The target is a Streptomyces protein containing a colicin D immunity protein domain: MTLPTPESRLEQATALLSQVIDVVYREGDRRYSAPYLMLQDIRDVLTRQEGGAETALKDAAEMFPMLYSAPRDGFSEFHVTQCDPDQRVEENRKFSAMVDDLRAALYG

The starting binder is a nanobody, numbered sequentially along its chain: QWQLVESGGGLVQAGGSLRLSCTASGFALSDVATGWYRQTAGNEREWVAFIFTSGRLSYADSVKGRFTISRDNAKNTVYLQMNSLKPEDTAVYYCATVDIYEVGHFSWGQGTPVTVSS

The predicted pose of the binder on its target:
């Protein structure tokens, strides 16, 4: 197994981040407006790539924990609820895996 | 013990300027990413400006061209220079740090209120 390049990691992180943004947007809960805006700012950092892919990943990784900065309004309280009730456990498991993969891509 | 103390807030007329300071004790600001946030009554905290450990700067669109973030490592202080202030800039301003060596750790200051009168 070869180690991913910064460029490959950046592509993966950007794709995962866009998926996370879509899930949060579809949920539509204004309690997550600040995390939603932060996710978009992180995507902007990755897309601009000022200083190249490795620098963009480091900057995004530094911003990522700020999603969890407020306990009441933070990303840690986010749950998928806009789906069939019998699918909620699975949908939240998929979302958690998506966030875990995003974190791994950002930190390497 | 890690602490952040904000200062420099106050009452100012629209068009005026303020300089906020955020001084850290117990850790070096050069080792962490630092940001300024603000919160109006009844709303979530809004990101304003961020300085990365690399020294790179980033700003929210609503403040670009009016606000400047900077860091003085010798004084262990991050500043927010706010120019051309508008009534919609009225908020409590917080600084926050993110410990890049221990993922998930962050610290907040107590906040410094800014009121911009029309």
């Amino acid at each position: 197994m070869t180690l991913p390049t910064p460029e490959s990691r950046l592509e993966q992180a950007t794709a995962l981040l866009s998926q996370v943004i879509d899930v949060v947007y579809r949920e539509g809960d204004r309690r997550y407006s600040a995390p939603y805006l932060m996710l978009q700012d992180i995507r902007d950092v990755l897309t601009r790539q000022e200083g190249g892919a490795e620098t963009a990943l480091k900057d995004a990784a530094e911003m990522f924990p700020m999603l969890y900065s407020a306990p009441r309004d933070g990303f840690s309280e986010f749950h998928v609820t806009q789906c069939d009730p019998d699918q909620r456990v699975e949908e939240n498991r998929k979302f958690s895996a998506m966030v875990d993969d995003l974190r791994a891509a950002l930190y390497g | 013990q890690w602490q952040l103390v904000e200062s420099g807030g106050g009452l100012v007329q629209a068009g005026g300027s303020l300089r906020l300071s955020c001084t850290a004790s117990g850790f070096a600001l050069s080792d962490v990413a630092t940001g300024w946030y603000r919160q109006t009554a009844g709303n979530e905290r809004e990101w304003v400006a961020f300085i990365f450990t690399s020294g790179r700067l980033s700003y929210a669109d609503s403040v670009k061209g009016r606000f400047t973030i900077s860091r003085d490592n010798a004084k262990n202080t991050v500043y927010l220079q706010m120019n051309s202030l508008k009534p919609e800039d009225t908020a409590v301003y917080y600084c926050a740090t993110v410990d890049i060596y221990e993922v998930g750790h962050f610290s907040w200051g107590q906040g410094t209120p800014v009121t911009v009168s029309s």

The site is mostly helical. The target's Met38, Met63, Pro65 and Met66 offer a nonpolar surface, bordered by acidic Asp41, Asp44, Asp59 and Glu62. All structures and binding outcomes here are computed, not measured. Each round alters the parent, meaning the best design so far.

Q: Round 1 changes Ala33 to Lys in CDR1 and Thr53 to Tyr in CDR2. Both original residues touch target Glu62, and Thr53 hydrogen-bonds to it through backbone and side chain. Do these substitutions reduce affinity?

A: Yes, predicted affinity decreases. No reliable binding arrangement emerges, so the new contacts are unknown. Losing the threonine hydroxyl may matter, but the two effects cannot be separated.

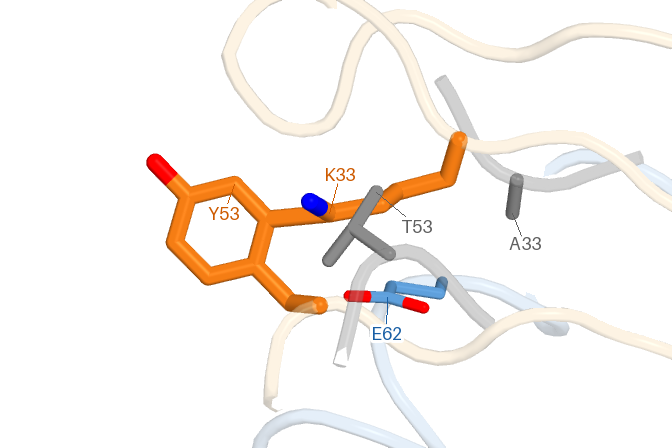
Ala33 to Lys and Thr53 to Tyr, with old side chains gray, new ones orange and target Glu62 blue. The close-ups each come from a single predicted structure, whose polar contacts are dashed; the text follows the consensus of the predictions, so the two can differ.

Q: Round 2 changes Ile100 to Thr, at a CDR3 position resting against target Glu62. In which direction does binding move, if any?

A: Predicted binding stays about level, and the parent is kept. Threonine makes no lasting target contact, suggesting that the isoleucine contact contributes little.

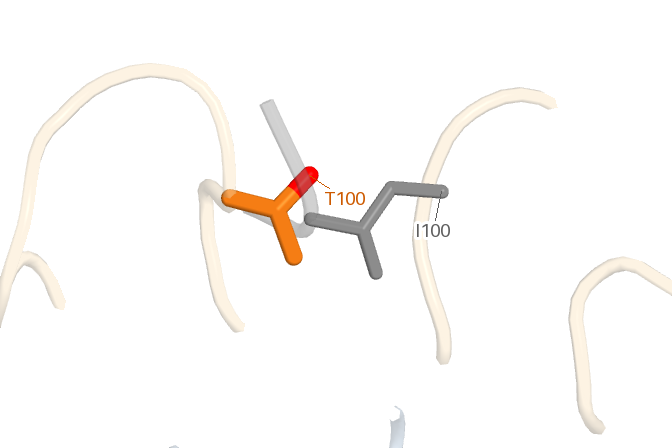
Ile100 to Thr, with the old binder overlaid on the new pose.

Q: Round 3 changes Thr53 to Arg, replacing a hydrogen-bond partner of target Glu62. What happens to binding?

A: It is predicted to deteriorate, and the complex cannot be modelled with confidence. Although arginine complements glutamate in charge, it probably cannot fit where the short threonine reaches Glu62.

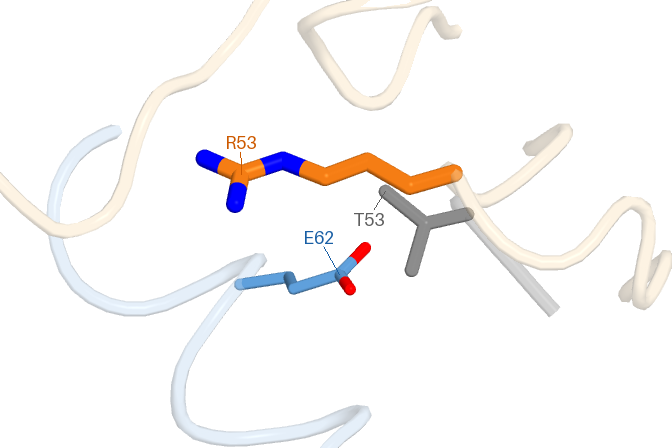
Thr53 to Arg, shown with target Glu62.

Q: Round 4 changes Ser58 to Tyr in CDR2, where serine has no consistent target contact. Does the variant hold on as well as before?

A: Yes, and far better in the prediction, so it becomes the parent. Tyr58 hydrogen-bonds to target Asp41 and Asp44 and lies against both, as well as Val45 and Met63. The binder repositions, bringing its Trp47 onto target Met66 and its Phe50 onto target Met38. The ring likely spans a gap that serine cannot, delivering a hydroxyl to the carboxylates.

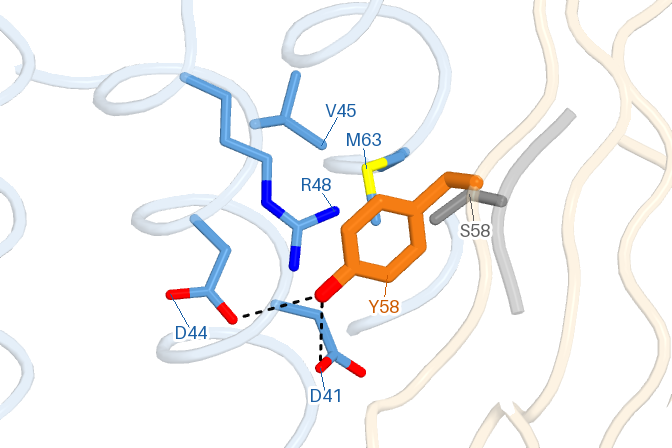
Ser58 to Tyr, shown with target Asp41, Asp44, Val45, Arg48 and Met63.

Q: Round 5 changes Leu57 to Ala in CDR2, plus Ala96 to Val and Val98 to Ser in CDR3. Leu57 grazes target Glu50, Ala96 grazes target Met66, and Val98 sits against target Pro65 and Met66. How does binding shift, if at all?

A: Predicted binding shifts upward, and all three substitutions carry forward. Ala57 has no stable contact, Val96 brushes target Met66 and Ser69, and Ser98 only skims Met66. Binder Phe106 gains contact with that methionine, perhaps because CDR3 settles differently. No single substitution can take the credit.

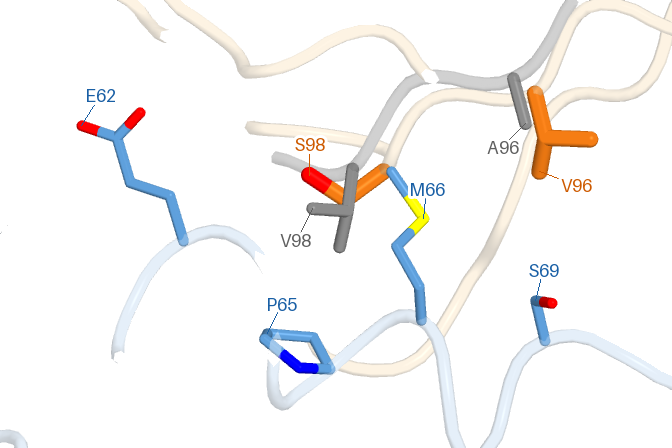
Ala96 to Val and Val98 to Ser, shown with target Glu62, Pro65, Met66 and Ser69.

Q: Round 6 changes Phe52 to Arg, Tyr58 to Lys and Phe106 to Ile. Phe52 in CDR2 covers target Asp59, Glu62 and Met63; Tyr58 bonds to target Asp41 and Asp44; Phe106 in CDR3 meets target Pro65, Met66, Tyr68 and Ser69. True or false: the variant binds less tightly than the parent.

A: True, it is predicted to bind far less tightly, with no dependable placement on the target. Removing three aromatic rings together probably strips away much of the packing.

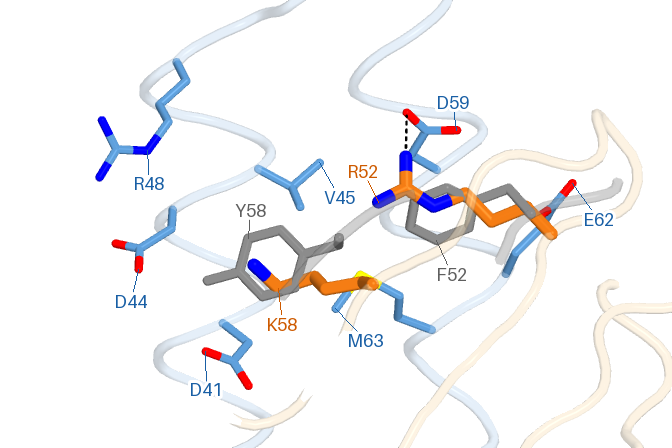
Phe52 to Arg and Tyr58 to Lys, shown with target residues including Asp41, Asp44, Asp59, Glu62 and Met63.

Q: Round 7 changes Ala33 to Leu and Val96 to Ala. Ala33 lightly touches target Glu62 and Met66, and Val96 lightly touches target Met66 and Ser69. Does this pair reduce affinity?

A: Yes, computed affinity falls sharply. Leu33 presses against target Glu62, Met63 and Met66, while Ala96 loses touch. The binder moves, and its Trp47 and Trp108 lose their packing on target Met66 and Ser69, respectively. Either substitution could be displacing these contacts.

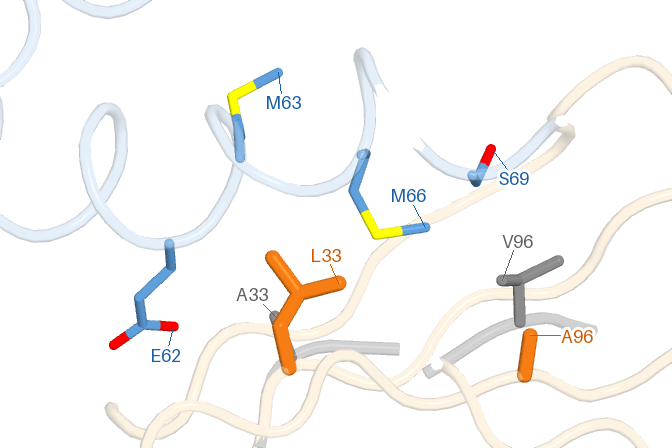
Ala33 to Leu and Val96 to Ala, shown with target Glu62, Met63, Met66 and Ser69.

Q: Round 8 changes Tyr58 to Pro and Phe106 to Leu. Tyr58 bonds to target Asp41 and Asp44, while Phe106 lies over target Pro65, Met66, Tyr68 and Ser69. Which way does binding move, if at all?

A: Steeply downward, by prediction. In an altered pose, Pro58 merely grazes target Glu50 and Leu106 finds no steady partner. Proline cannot donate tyrosine's hydrogen bonds, and the loss of either aromatic ring may contribute.

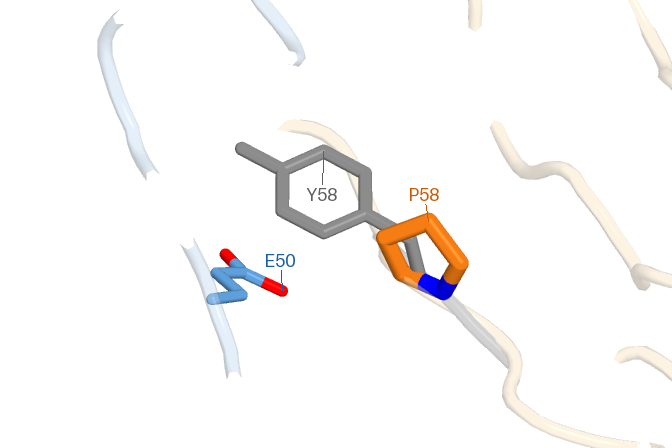
Tyr58 to Pro near target Glu50, with the old binder overlaid on the new pose.

Q: Round 9 changes Thr97 to Phe and Ser98 to Val. Both original CDR3 residues just brush target Met66. What happens to binding?

A: It is expected to deteriorate. Phe97 makes no sustained target contact, while Val98 meets target Pro65. Several binder residues gain contact with target Glu62, but binder Phe50 leaves target Met38. These mixed changes do not clearly explain the decline.

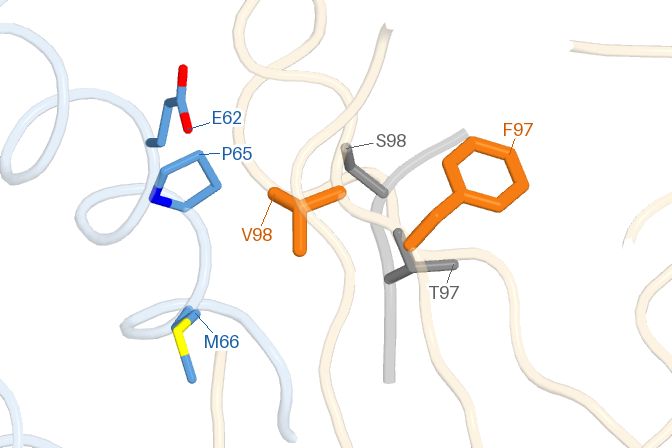
Thr97 to Phe and Ser98 to Val, shown with target Glu62, Pro65 and Met66.

Q: Round 10 changes Ala33 to Ile and Ser98 to Gly. Both original residues skim target Met66, and Ala33 also skims target Glu62. Does the variant hold on as well as the parent?

A: Yes, it is predicted to hold on better, and it becomes the parent. Ile33 nestles against target Glu62, Met63 and Met66, while Gly98 keeps only a glancing contact. Binder Val96 now packs against target Met66, and binder Trp108 against target Ala70. Leucine at position 33 reaches the same residues in round 7, so the difference may lie in isoleucine's shape or in the accompanying substitutions.

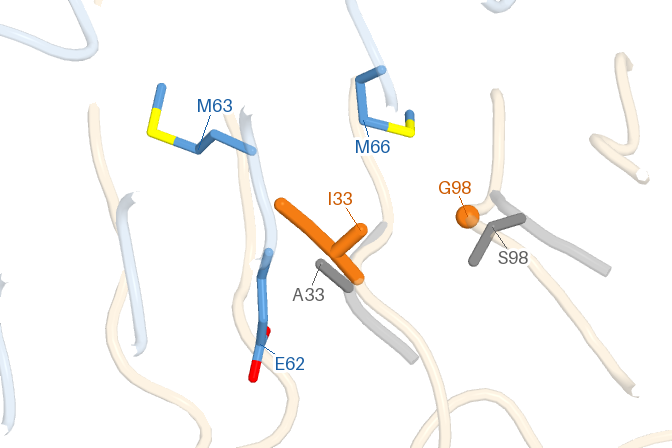
Ala33 to Ile and Ser98 to Gly, shown with target Glu62, Met63 and Met66.

Q: Round 11 changes Arg56 to Val in CDR2. The arginine leans on target Glu50 and forms a salt bridge with target Asp59. Can you tell how binding shifts, if at all?

A: Modelled binding shifts far downward. Val56 hardly reaches Asp59, the pose changes, and binder framework Arg45 loses its links to target Arg31 and Asp73. This acidic edge appears to favor a long, positive side chain.

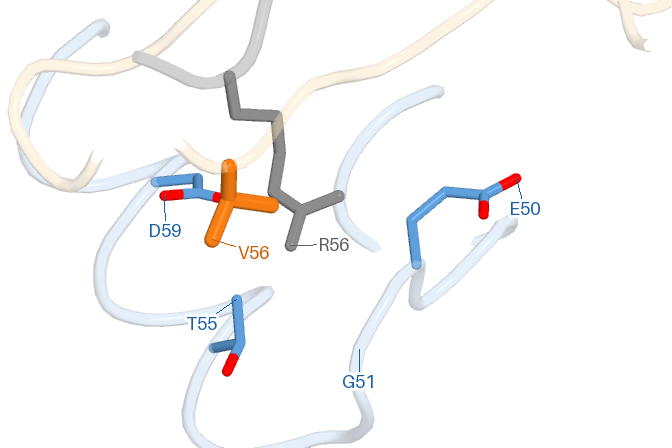
Arg56 to Val, shown with target Glu50, Gly51, Thr55 and Asp59.

Q: Round 12 changes only Phe52 to Arg, replacing the ring that covers target Asp59, Glu62 and Met63. True or false: the variant binds less tightly than the parent.

A: True, predicted binding is far weaker, and no convincing pose is found. Despite the nearby acids, this spot seems to need a flat, nonpolar surface against the methionine and the carbon portions of the acidic side chains.

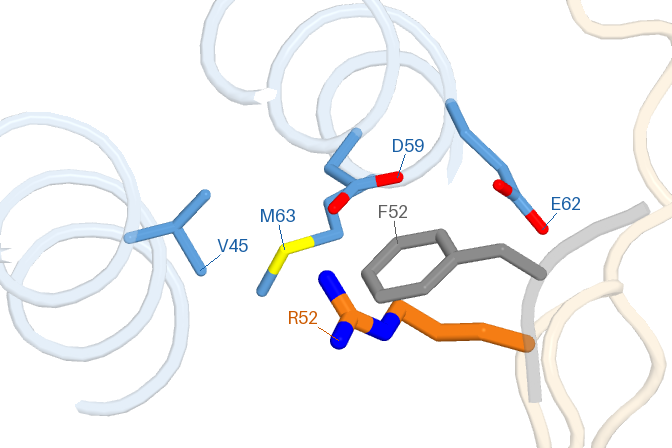
Phe52 to Arg, shown with target Val45, Asp59, Glu62 and Met63.

Q: Round 13 changes Gly35 to Arg in CDR1, where glycine makes faint contact with target Met66. Does this reduce affinity?

A: Yes, predicted affinity drops greatly. Arg35 reaches Met66, but the binder shifts, its Trp47 leaves that methionine, and its Arg45 loses target Arg31 and Asp73. A bulky, charged residue probably crowds this nonpolar region.

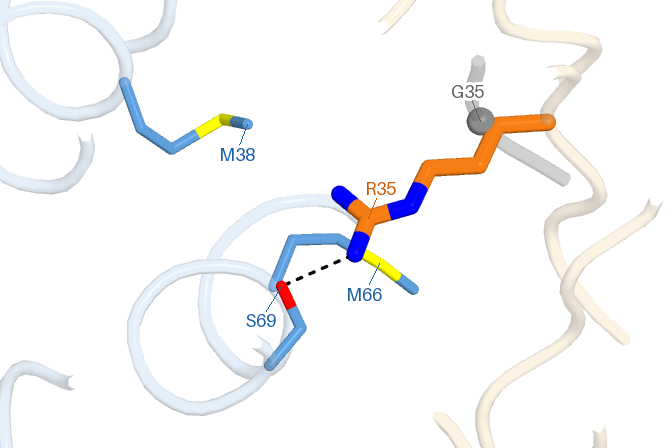
Gly35 to Arg, shown with target Met38, Met66 and Ser69.

Q: Round 14 changes Ser54 to Arg, Tyr58 to Trp and Thr97 to Phe. Ser54 in CDR2 grazes target Asp59, Tyr58 bonds to target Asp41 and Asp44, and Thr97 grazes target Met66. What is the direction of any change in binding?

A: Predicted binding goes strongly downward. Arg54 forms a salt bridge with target Asp59 but sits beside the target's positive Lys58. Trp58 bonds to target Asp41 and meets the methionines, losing Asp44, while Phe97 has no steady contact. The pose also moves. Charge repulsion and the larger rings are all plausible causes.

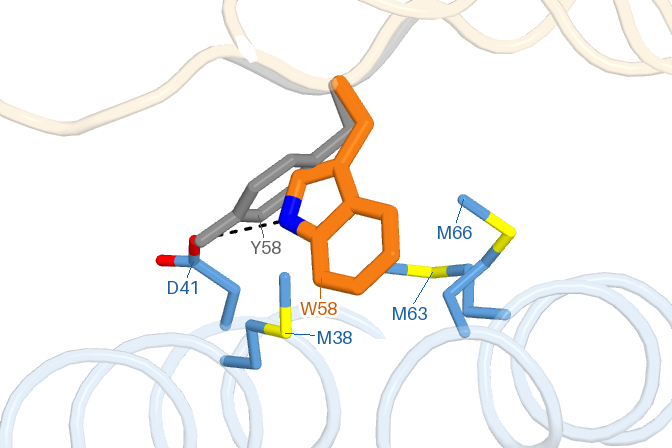
Tyr58 to Trp near target Met38, Asp41, Met63 and Met66, with the old binder overlaid on the new pose.

Q: Round 15 changes Tyr58 to Asp. The tyrosine hydrogen-bonds to target Asp41 and Asp44 and touches target Val45. What happens to binding?

A: It deteriorates in the prediction. Asp58 gains a salt bridge with target Arg48, but this apparently cannot replace the ring's packing and hydrogen bonds. A negative charge may also be unwelcome near the two aspartates.

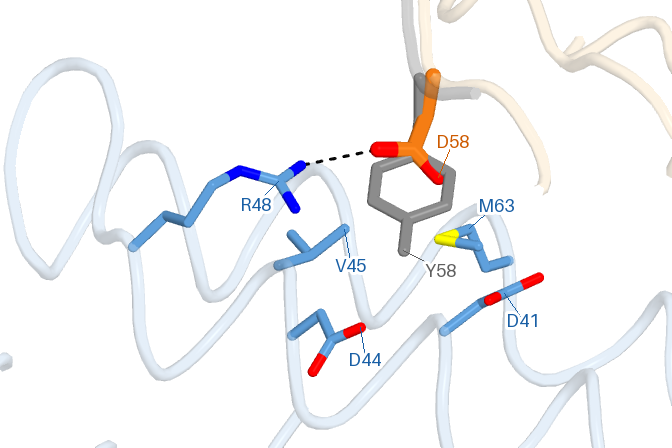
Tyr58 to Asp, shown with target Asp41, Asp44, Val45, Arg48 and Met63.

Q: Round 16 changes Gly35 to Pro and Thr53 to Val. Gly35 brushes target Met66, and Thr53 hydrogen-bonds to target Glu62. Does the variant hold on as well as before?

A: No, it is predicted to hold on far less well. Val53 keeps the backbone bond to Glu62 but lacks the hydroxyl for the side-chain bond. Pro35 meets Met66, and binder Trp47 and Arg45 lose contacts as the pose shifts, echoing round 13. Crowding, the missing hydroxyl or both may be responsible.

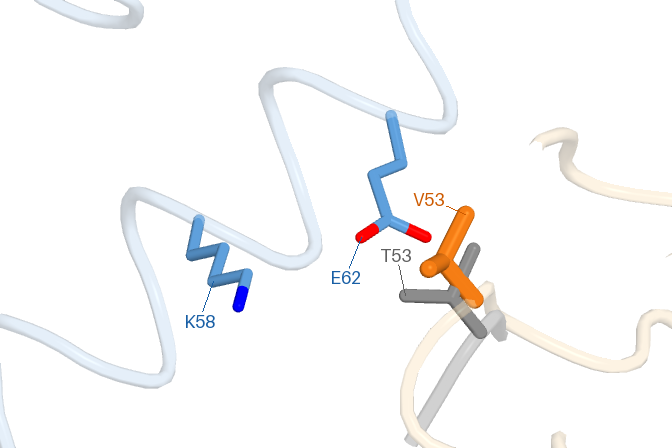
Thr53 to Val near target Lys58 and Glu62, with the old binder overlaid on the new pose.

The best design comes from round 10 and is predicted to bind far better than the start, with a confidently modelled interface. It carries Ala33 to Ile, Leu57 to Ala, Ser58 to Tyr, Ala96 to Val and Val98 to Gly.

Its sequence is: QWQLVESGGGLVQAGGSLRLSCTASGFALSDVITGWYRQTAGNEREWVAFIFTSGRAYYADSVKGRFTISRDNAKNTVYLQMNSLKPEDTAVYYCVTGDIYEVGHFSWGQGTPVTVSS

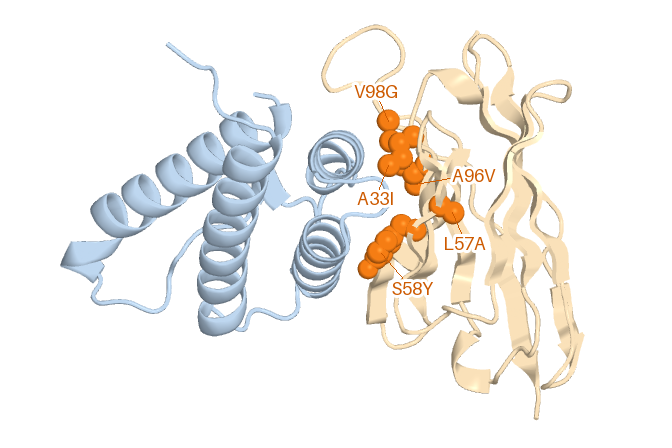
The final complex, with the target pale blue, the binder pale orange and side chains that differ from the start as orange spheres.

The predictions favor a binder that covers the target's methionines with nonpolar side chains: Ile33, Trp47, Phe50, Phe52, Val96 and Phe106. Along the acidic border, they favor binder Tyr58 for target Asp41 and Asp44, binder Thr53 for target Glu62, and binder Arg56 for target Asp59. In the framework, Arg45 and Trp108 add hydrogen bonds to the target's backbone. Tyr58 is the only gain shown in isolation; Ile33, Ala57, Val96 and a small residue at 98 are supported only in combinations.

The predictions also favor leaving binder position 35 as glycine and keeping the aromatic rings at 52, 58 and, less certainly, 106. They argue against adding arginine simply because an acid is nearby, as at binder positions 52 and 53, where shape and hydrogen-bond geometry appear to matter more than charge.